Biochemist: Which surface does this minibinder cover on its target, a bacterial IS200/IS605 family transposase?

The target sequence is: MAFWRLYYHFVWGTKDRLPMITPEVERELYGYLIGKAAAHGCYTHALGGVENHVHAVASIPPKMALAEYVQKMKGSSAHHLNHCGIKLPMVFVWQRGYGVLSLGKRNLPWVVQYVLNQKEHHRESTVHPALEHITEEDDGPALWNEGQATARIEVIRKPSYEQE

The starting binder is: QMSYEQKEFLLNQFKEFMFELFSDKEEYGVTDEQIMNILDKELELYKDIGFSEEQLEEAKKEVIEYMKKLNQ

Structure prediction before any mutation:
Amino acid sequence: MAFWRLYYHFVWGTKDRLPMITPEVERELYGYLIGKAAAHGCYTHALGGVENHVHAVASIPPKMALAEYVQKMKGSSAHHLNHCGIKLPMVFVWQRGYGVLSLGKRNLPWVVQYVLNQKEHHRESTVHPALEHITEEDDGPALWNEGQATARIEVIRKPSYEQE
Amino acid sequence: QMSYEQKEFLLNQFKEFMFELFSDKEEYGVTDEQIMNILDKELELYKDIGFSEEQLEEAKKEVIEYMKKLNQ
């Protein structure tokens, strides 16, 4: 079982896209997420984001459902942030839902770099819509079903949570 | 707080990930320079989560030595 050859990109956001992830919150959050994932045997290849959402590239043991990974990461991290002593302007809450895509070898390095440079990408409007897409319901890999494989590489499209 | 075992897991997996990128760089479609950039960014991520600078420098040294061996 080659758990290193199973790579997933996840994205999820704060409730109502509120800018709750300040630099202080980010440091606490990222350390917690990496540690919590490791406690479940999950390796985080990259972690990045801006004030209102997080991206993770992770390898997950095949015995763990992907939805379970996200539920554990979101639920435990929100609880931690609300109780770790950081001053927050309000209760920290994640938005329901997430985005997930599996990654092949050809896509992994540039997605890792994309995630590690999230703030630059959002500052320069060079985001990739497929990697920003979040849904509350299982819709499958909608971009892959559209027959536009190259679109995930070049085309900048706004994810639904960014249309406002 | 991470346990000793969690830290060992993370450092080992970090090195294995970097080794895999260097050993299979043509399949991944990356250059040594691109992999070094990923290495540096990942080390920045790890600085704030409880690894000493000595641990991170040792892991970086092992990865760079591996890359040099592949390029011989």

Structural biologist: It covers a patch of helices and strands. The binder's first helix runs from target Ile34 and Ala38, past Tyr43 and His45, to Lys105. Its second helix lies against target Pro109, Leu116, Tyr30 and Gly31. All structures here are computed, and every statement about binding is a prediction drawn from them, not a measurement.

Biochemist: Is Leu21Lys/Leu45Trp expected to enhance or reduce affinity?

Structural biologist: It is expected to reduce it greatly. Binder Leu21, in the first helix, grazes target Pro109, while Leu45, in the second, rests on target Tyr30 and Ile34. The variant cannot be placed reliably, so contacts don't tell us which replacement is responsible. The starting design remains the baseline on which we build.

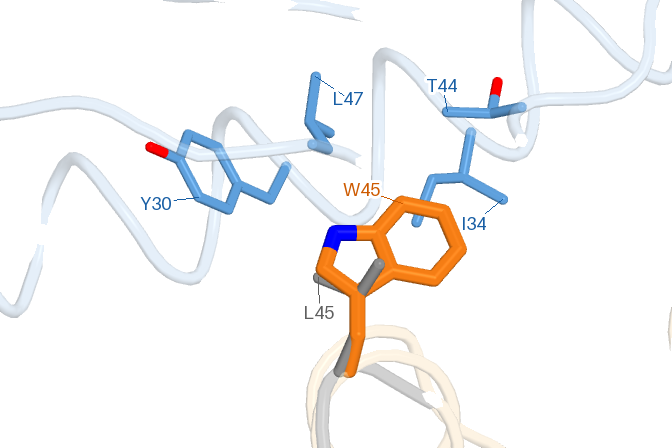
Leu45Trp laid onto the earlier pose, with the old side chain gray, the new one orange, and target residues including Tyr30 and Ile34 blue. Here and below, any dashes link polar atoms that lie close in one sampled model; only those that persist from model to model count as bonds in the text.

Biochemist: Might the Glu27Ile/Tyr28Ile variant bind more poorly?

Structural biologist: Yes, poorer binding is expected. In the first helix, Glu27 forms a salt bridge with target Lys105, and Tyr28 hydrogen-bonds to target Tyr7 while touching Lys105, Leu108 and Pro109. Ile27 instead makes a backbone hydrogen bond to target Arg106, and Ile28 meets Arg106 and Pro109. The lost interactions probably outweigh the gains here and elsewhere.

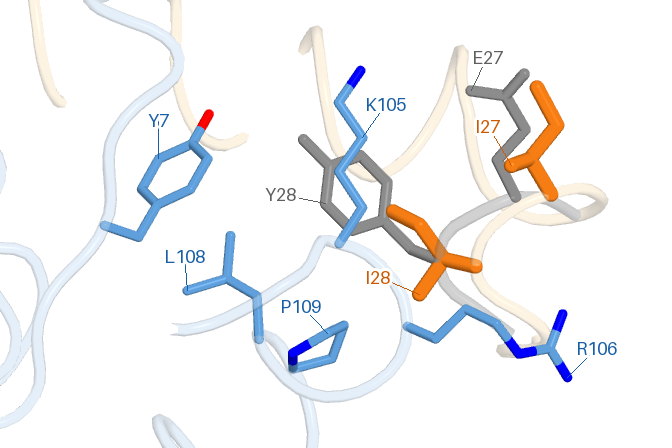
Glu27Ile/Tyr28Ile with target Tyr7, Lys105, Arg106 and Pro109.

Biochemist: Tell me whether Leu21Arg/Asn37Lys improves affinity.

Structural biologist: Yes, predicted affinity improves, and this becomes the baseline. Where Leu21 only brushes target Pro109, the longer Arg21 hydrogen-bonds to target His45. Position 37, in the second helix, skims target Gln113 either way. The new bond is a plausible cause, but neighboring contacts also shift, and neither replacement is tested alone.

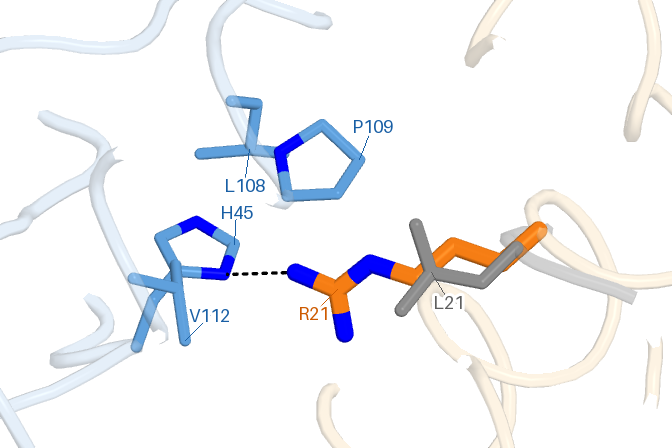
Leu21Arg with target His45, Leu108, Pro109 and Val112.

Biochemist: Should Phe9Met/Tyr28Leu enhance or reduce affinity?

Structural biologist: A large reduction is expected. In the baseline's first helix, Phe9 covers target Ala38, Gly41, Cys42 and Tyr43, and Tyr28 bonds to target Tyr7. No dependable pose emerges for the variant. Removing both rings may weaken the helix's hold at both ends.

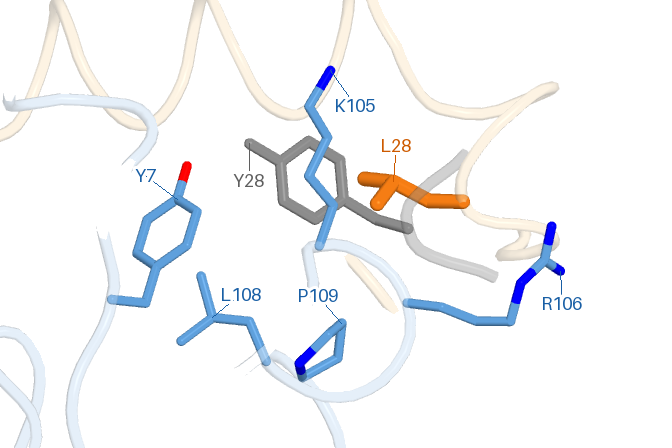
Tyr28Leu with target Tyr7, Lys105, Leu108 and Pro109.

Biochemist: Might Gln13Tyr/Leu45Lys bind less well?

Structural biologist: Yes, much poorer binding is expected. In this baseline, first-helix Gln13 lies against target Tyr43, and Leu45 against target Ala46. The variant's placement is uncertain. Extra bulk at 13 or a charge in the largely nonpolar surroundings of 45 could be responsible.

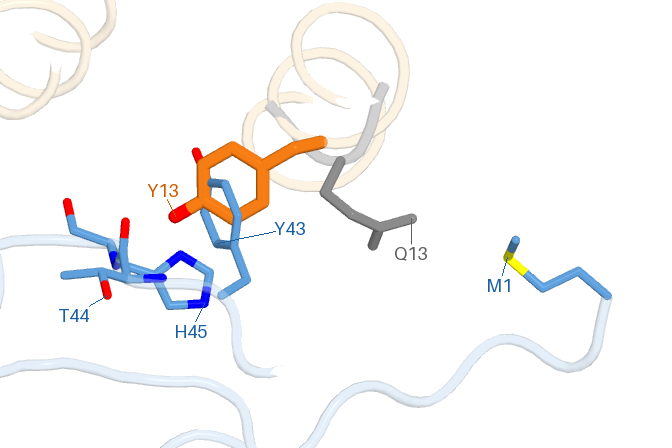
Gln13Tyr laid onto the earlier pose, with target Tyr43, Thr44 and His45.

Biochemist: Does Leu45Gln alone improve affinity?

Structural biologist: No, predicted affinity drops sharply. Leucine touches target Ala46, whereas glutamine leaves the binder without a convincing pose. The two are similar in size, which suggests that this position needs hydrophobic character.

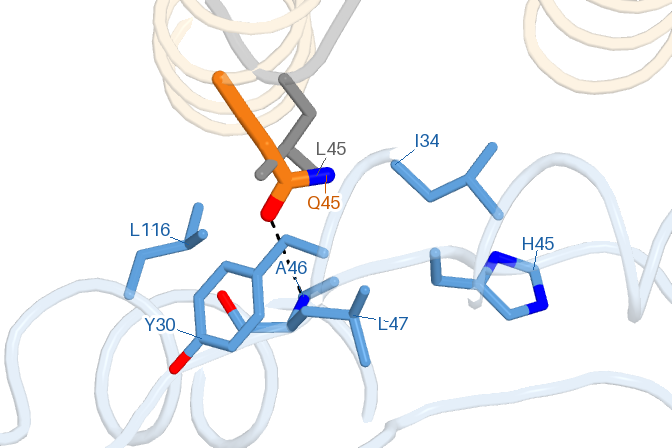
Leu45Gln with target Tyr30, Ile34, Ala46 and Leu47.

Biochemist: Is Leu10Phe expected to strengthen or weaken binding?

Structural biologist: It is expected to weaken it greatly. Leu10, in the first helix, fits among target Ile34, Ala38 and Tyr43. The variant yields no trustworthy contacts, but since phenylalanine is also hydrophobic, I suspect its larger, rigid ring doesn't fit.

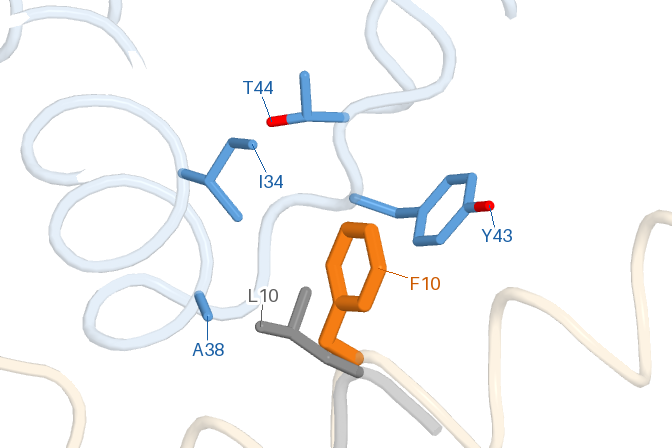
Leu10Phe with target Ile34, Ala38 and Tyr43.

Biochemist: Might Phe17Tyr bind more poorly?

Structural biologist: Yes, poorer binding is expected. Phe17, midway along the first helix, contacts target Arg5, Tyr7, Tyr43 and His45. Tyrosine keeps all but Arg5, adds target Phe3 and Trp4, and hydrogen-bonds to Ser59 and the Trp4 backbone. Those contacts don't explain the decline, although the new bonds may fail to repay the cost of stripping water from the hydroxyl.

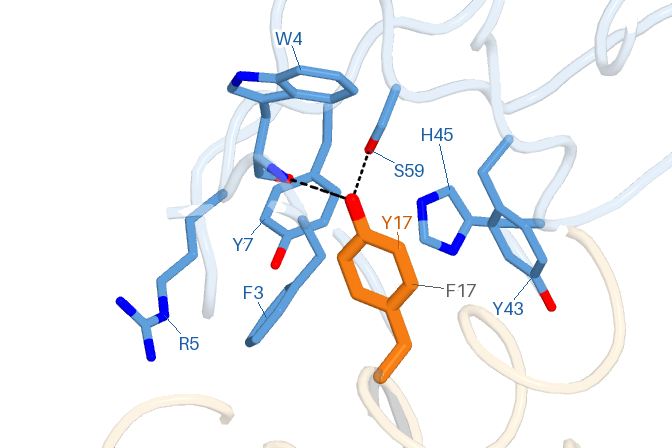
Phe17Tyr with target Trp4, Tyr7, Tyr43, His45 and Ser59.

Biochemist: Can you tell me whether Gln6Tyr/Gln13Lys improves affinity?

Structural biologist: Predicted affinity falls steeply. Both sit in the first helix, Gln6 against target Ala38 and Ala39, and Gln13 against target Tyr43. With no reliable model of the variant complex, I can't separate the added ring from the added charge.

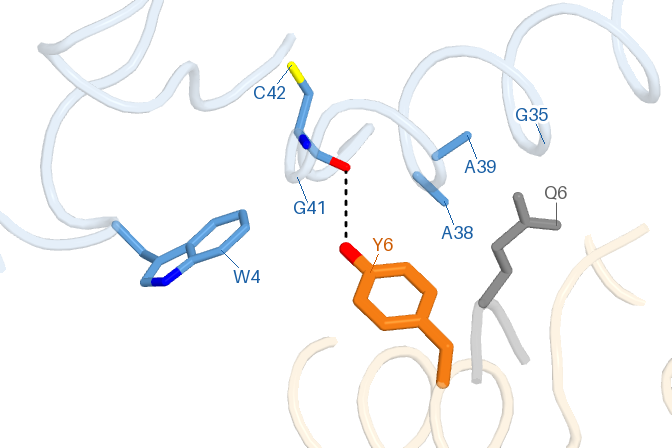
Gln6Tyr with target Gly35, Ala38 and Ala39.

Biochemist: Is Glu42Lys/Leu45Gln expected to raise or lower affinity?

Structural biologist: It is expected to lower it greatly. On the second helix, Glu42 meets target His45 and Leu45 meets target Ala46, while the variant has no well-defined position. Leu45Gln alone is already very damaging in the predictions, so this says little about the charge reversal.

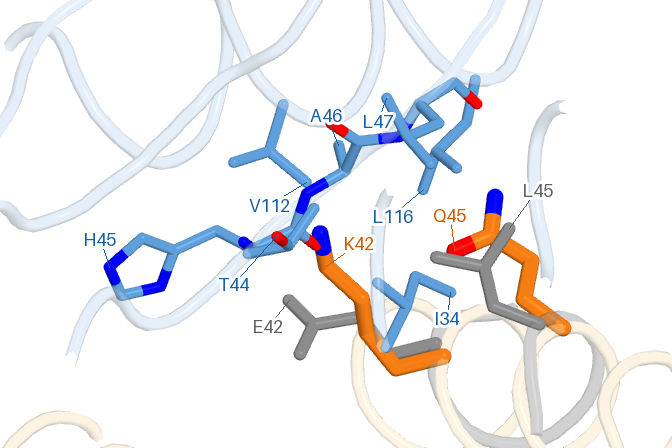
Glu42Lys/Leu45Gln laid onto the earlier pose, with target His45, Ala46 and Leu116.

Biochemist: Might Phe14Tyr/Phe17Lys weaken binding?

Structural biologist: Yes, far weaker binding is expected. Both first-helix rings lean on target Tyr43, and Phe17 also reaches target Arg5, Tyr7 and His45. The variant's contacts are unresolved. Trading a ring for a positive charge near Arg5 could be costly, though Phe14Tyr may contribute.

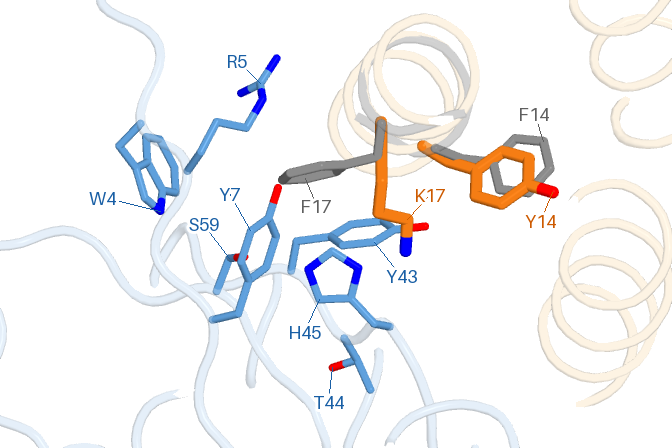
Phe14Tyr/Phe17Lys laid onto the earlier pose, with target Arg5, Tyr7, Tyr43 and His45.

Biochemist: Does Asp48Met improve affinity?

Structural biologist: Yes, predicted affinity improves, and Met48 joins Arg21 and Lys37 in the baseline. Asp48, in the second helix, forms a salt bridge with target Arg27. Methionine gives that up to lie along target Glu26, Arg27 and Tyr30. Binder Ile49 also gains contact with Tyr30, although Gln6 and Phe9 leave target Ala38. A flexible, nonpolar chain seems to be worth more here than the charge pair.

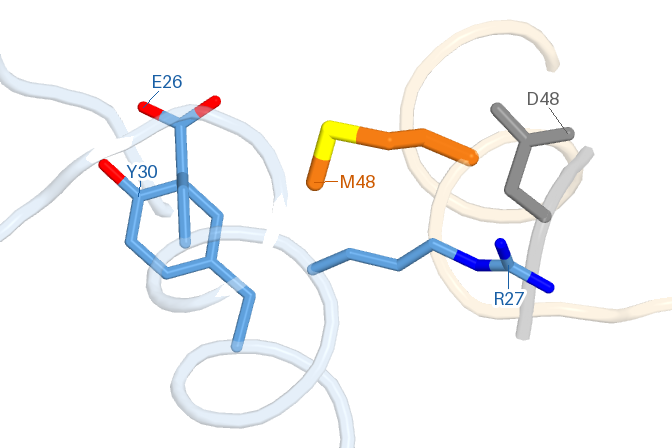
Asp48Met with target Glu26, Arg27 and Tyr30, the old binder laid onto the new pose.

Biochemist: Should Gly29Arg/Met48Ile enhance or reduce affinity?

Structural biologist: A large reduction is expected. Gly29, in a binder loop, grazes target Arg106, but arginine there finds no lasting partner. Ile48 swaps methionine's packing for a backbone hydrogen bond to target Arg27. The binder shifts, and its Tyr28 and Val30 leave target Pro109. Either replacement could drive that movement.

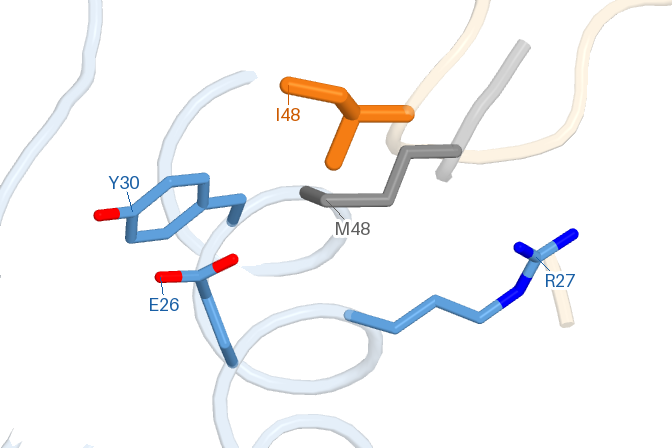
Met48Ile with target Glu26, Arg27 and Tyr30.

Biochemist: Might Phe14Leu/Ile49Phe bind more poorly?

Structural biologist: Yes, much poorer binding is expected. Phe14 only skims target Tyr43 in this baseline, while second-helix Ile49 sits on target Tyr30 and Gly31. The variant has no credible pose. A ring may be too bulky so close to the target helix, but its effect isn't isolated.

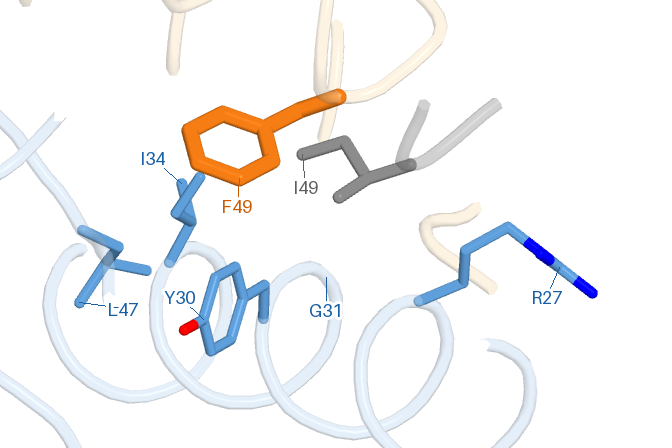
Ile49Phe with target Tyr30, Gly31 and Ile34.

Biochemist: Tell me whether Leu45Gln improves affinity now that Met48 is present.

Structural biologist: No, predicted affinity again drops sharply. Leu45 lightly touches target Tyr30, Ile34, Leu47 and Leu116. Glutamine contacts the latter two and hydrogen-bonds to the Leu47 backbone. That bond apparently cannot compensate for putting an amide in a hydrophobic hollow, so even light contacts can mark an important position.

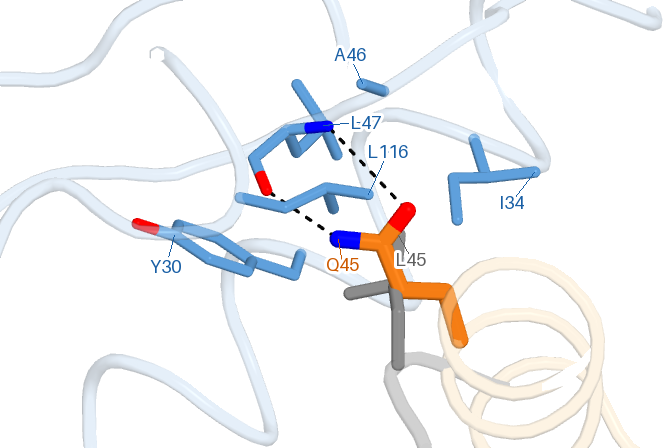
Leu45Gln with target Tyr30, Ile34, Leu47 and Leu116.

Biochemist: Is Met2Ala/Ile49Phe expected to enhance or reduce affinity?

Structural biologist: It is expected to reduce it. Met2, in the binder's opening loop, rests on target Gly35, whereas alanine holds no stable contact. Phe49 lies on target Ile34 and Gly35 instead of Tyr30 and Gly31. Binder Met48 also loses target Glu26, and gains around target Ala38 seem not to offset these changes.

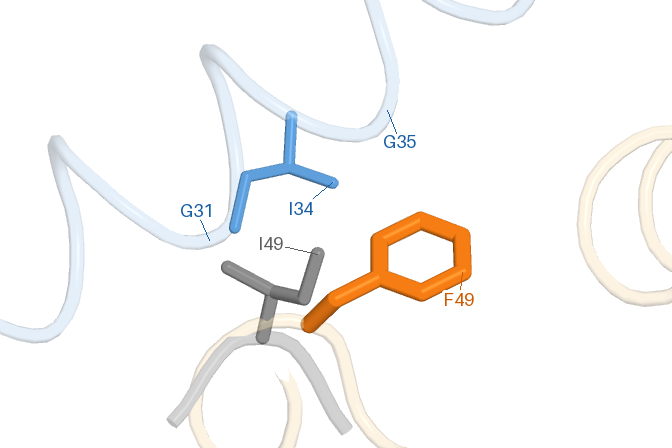
Ile49Phe with target Gly31, Ile34 and Gly35, the old binder laid onto the new pose.

Biochemist: Might Phe17Asp/Leu45Asp bind less well?

Structural biologist: Yes, far poorer binding is expected. Here Phe17 contacts target Phe3, Tyr43, His45 and Leu108, and Leu45 faces the hydrophobic hollow. The variant cannot be positioned with confidence. Short, charged side chains probably sacrifice packing and are costly to bury.

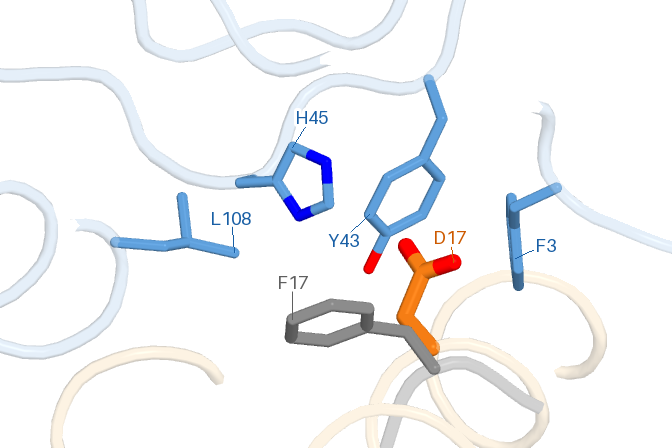
Phe17Asp laid onto the earlier pose, with target Phe3, Tyr43, His45 and Leu108.

Biochemist: Does Leu10Ile/Ile49Val improve affinity?

Structural biologist: Yes, predicted affinity improves, and both enter the baseline. Leu10 touches just target Ile34 in the preceding design, while Ile10 reaches Ala38 too. Val49 keeps isoleucine's contacts with target Tyr30 and Gly31. Nearby, binder Met2 adds target Gly31 and Ile34, and binder Gln6 hydrogen-bonds to the backbone of target Gly35. Together, the replacements may let the binder settle more snugly against this helix.

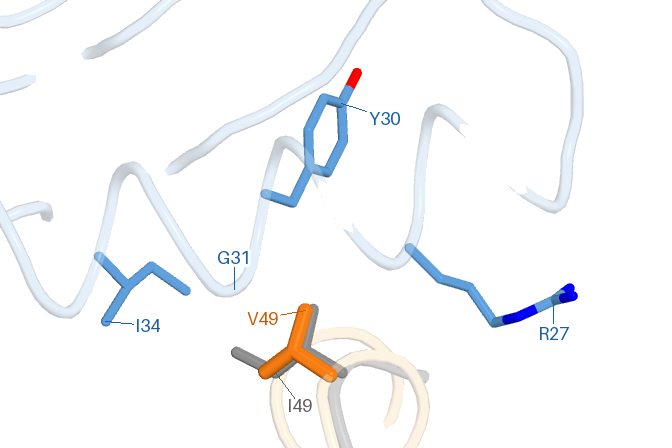
Ile49Val with target Arg27, Tyr30, Gly31 and Ile34.

Biochemist: Which design is best overall?

Structural biologist: The one carrying Leu10Ile/Leu21Arg/Asn37Lys/Asp48Met/Ile49Val, which is predicted to bind far better than the start, with a confidently modeled interface.

Its sequence is: QMSYEQKEFILNQFKEFMFERFSDKEEYGVTDEQIMKILDKELELYKMVGFSEEQLEEAKKEVIEYMKKLNQ

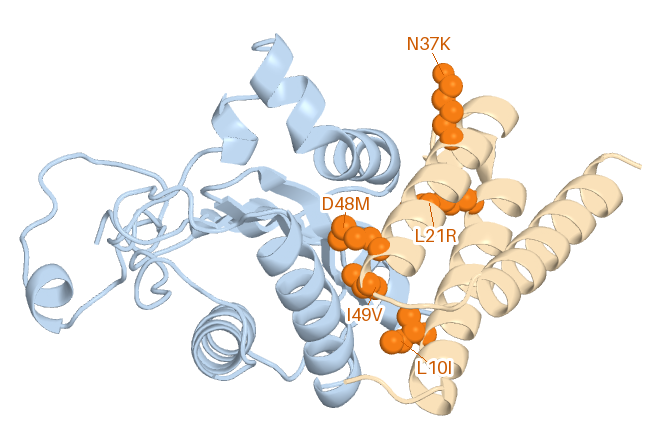
The final complex, with the target pale blue, the binder pale orange, and side chains that differ from the start as orange spheres.

Biochemist: What does this target want from a binder?

Structural biologist: The predictions favor closely fitted nonpolar side chains against the target helix bearing Tyr30, Gly31, Ile34 and Gly35, whose glycines allow a close approach. On the binder, that means leucine at 45, methionine at 48, and isoleucine at 10 together with valine at 49. Over the target's strands, they favor phenylalanine at binder position 17 and arginine at 21, the latter tested only alongside Lys37.

At the other end, the best model keeps binder Glu20, Asp24 and Glu27 paired with target Lys105, and binder Tyr28, Val30 and Ile38 around target Pro109. Of those, only Glu27 and Tyr28 are probed, and never singly.

The predictions argue against glutamine at binder position 45, phenylalanine at 10 and tyrosine at 17. Paired replacements also caution, less directly, against charges at 17 or 45, a ring at 49 and removing the ring at 28. An extra hydrogen bond is no guarantee: at the hydrophobic positions, the predictions favor getting shape and nonpolar character to match first.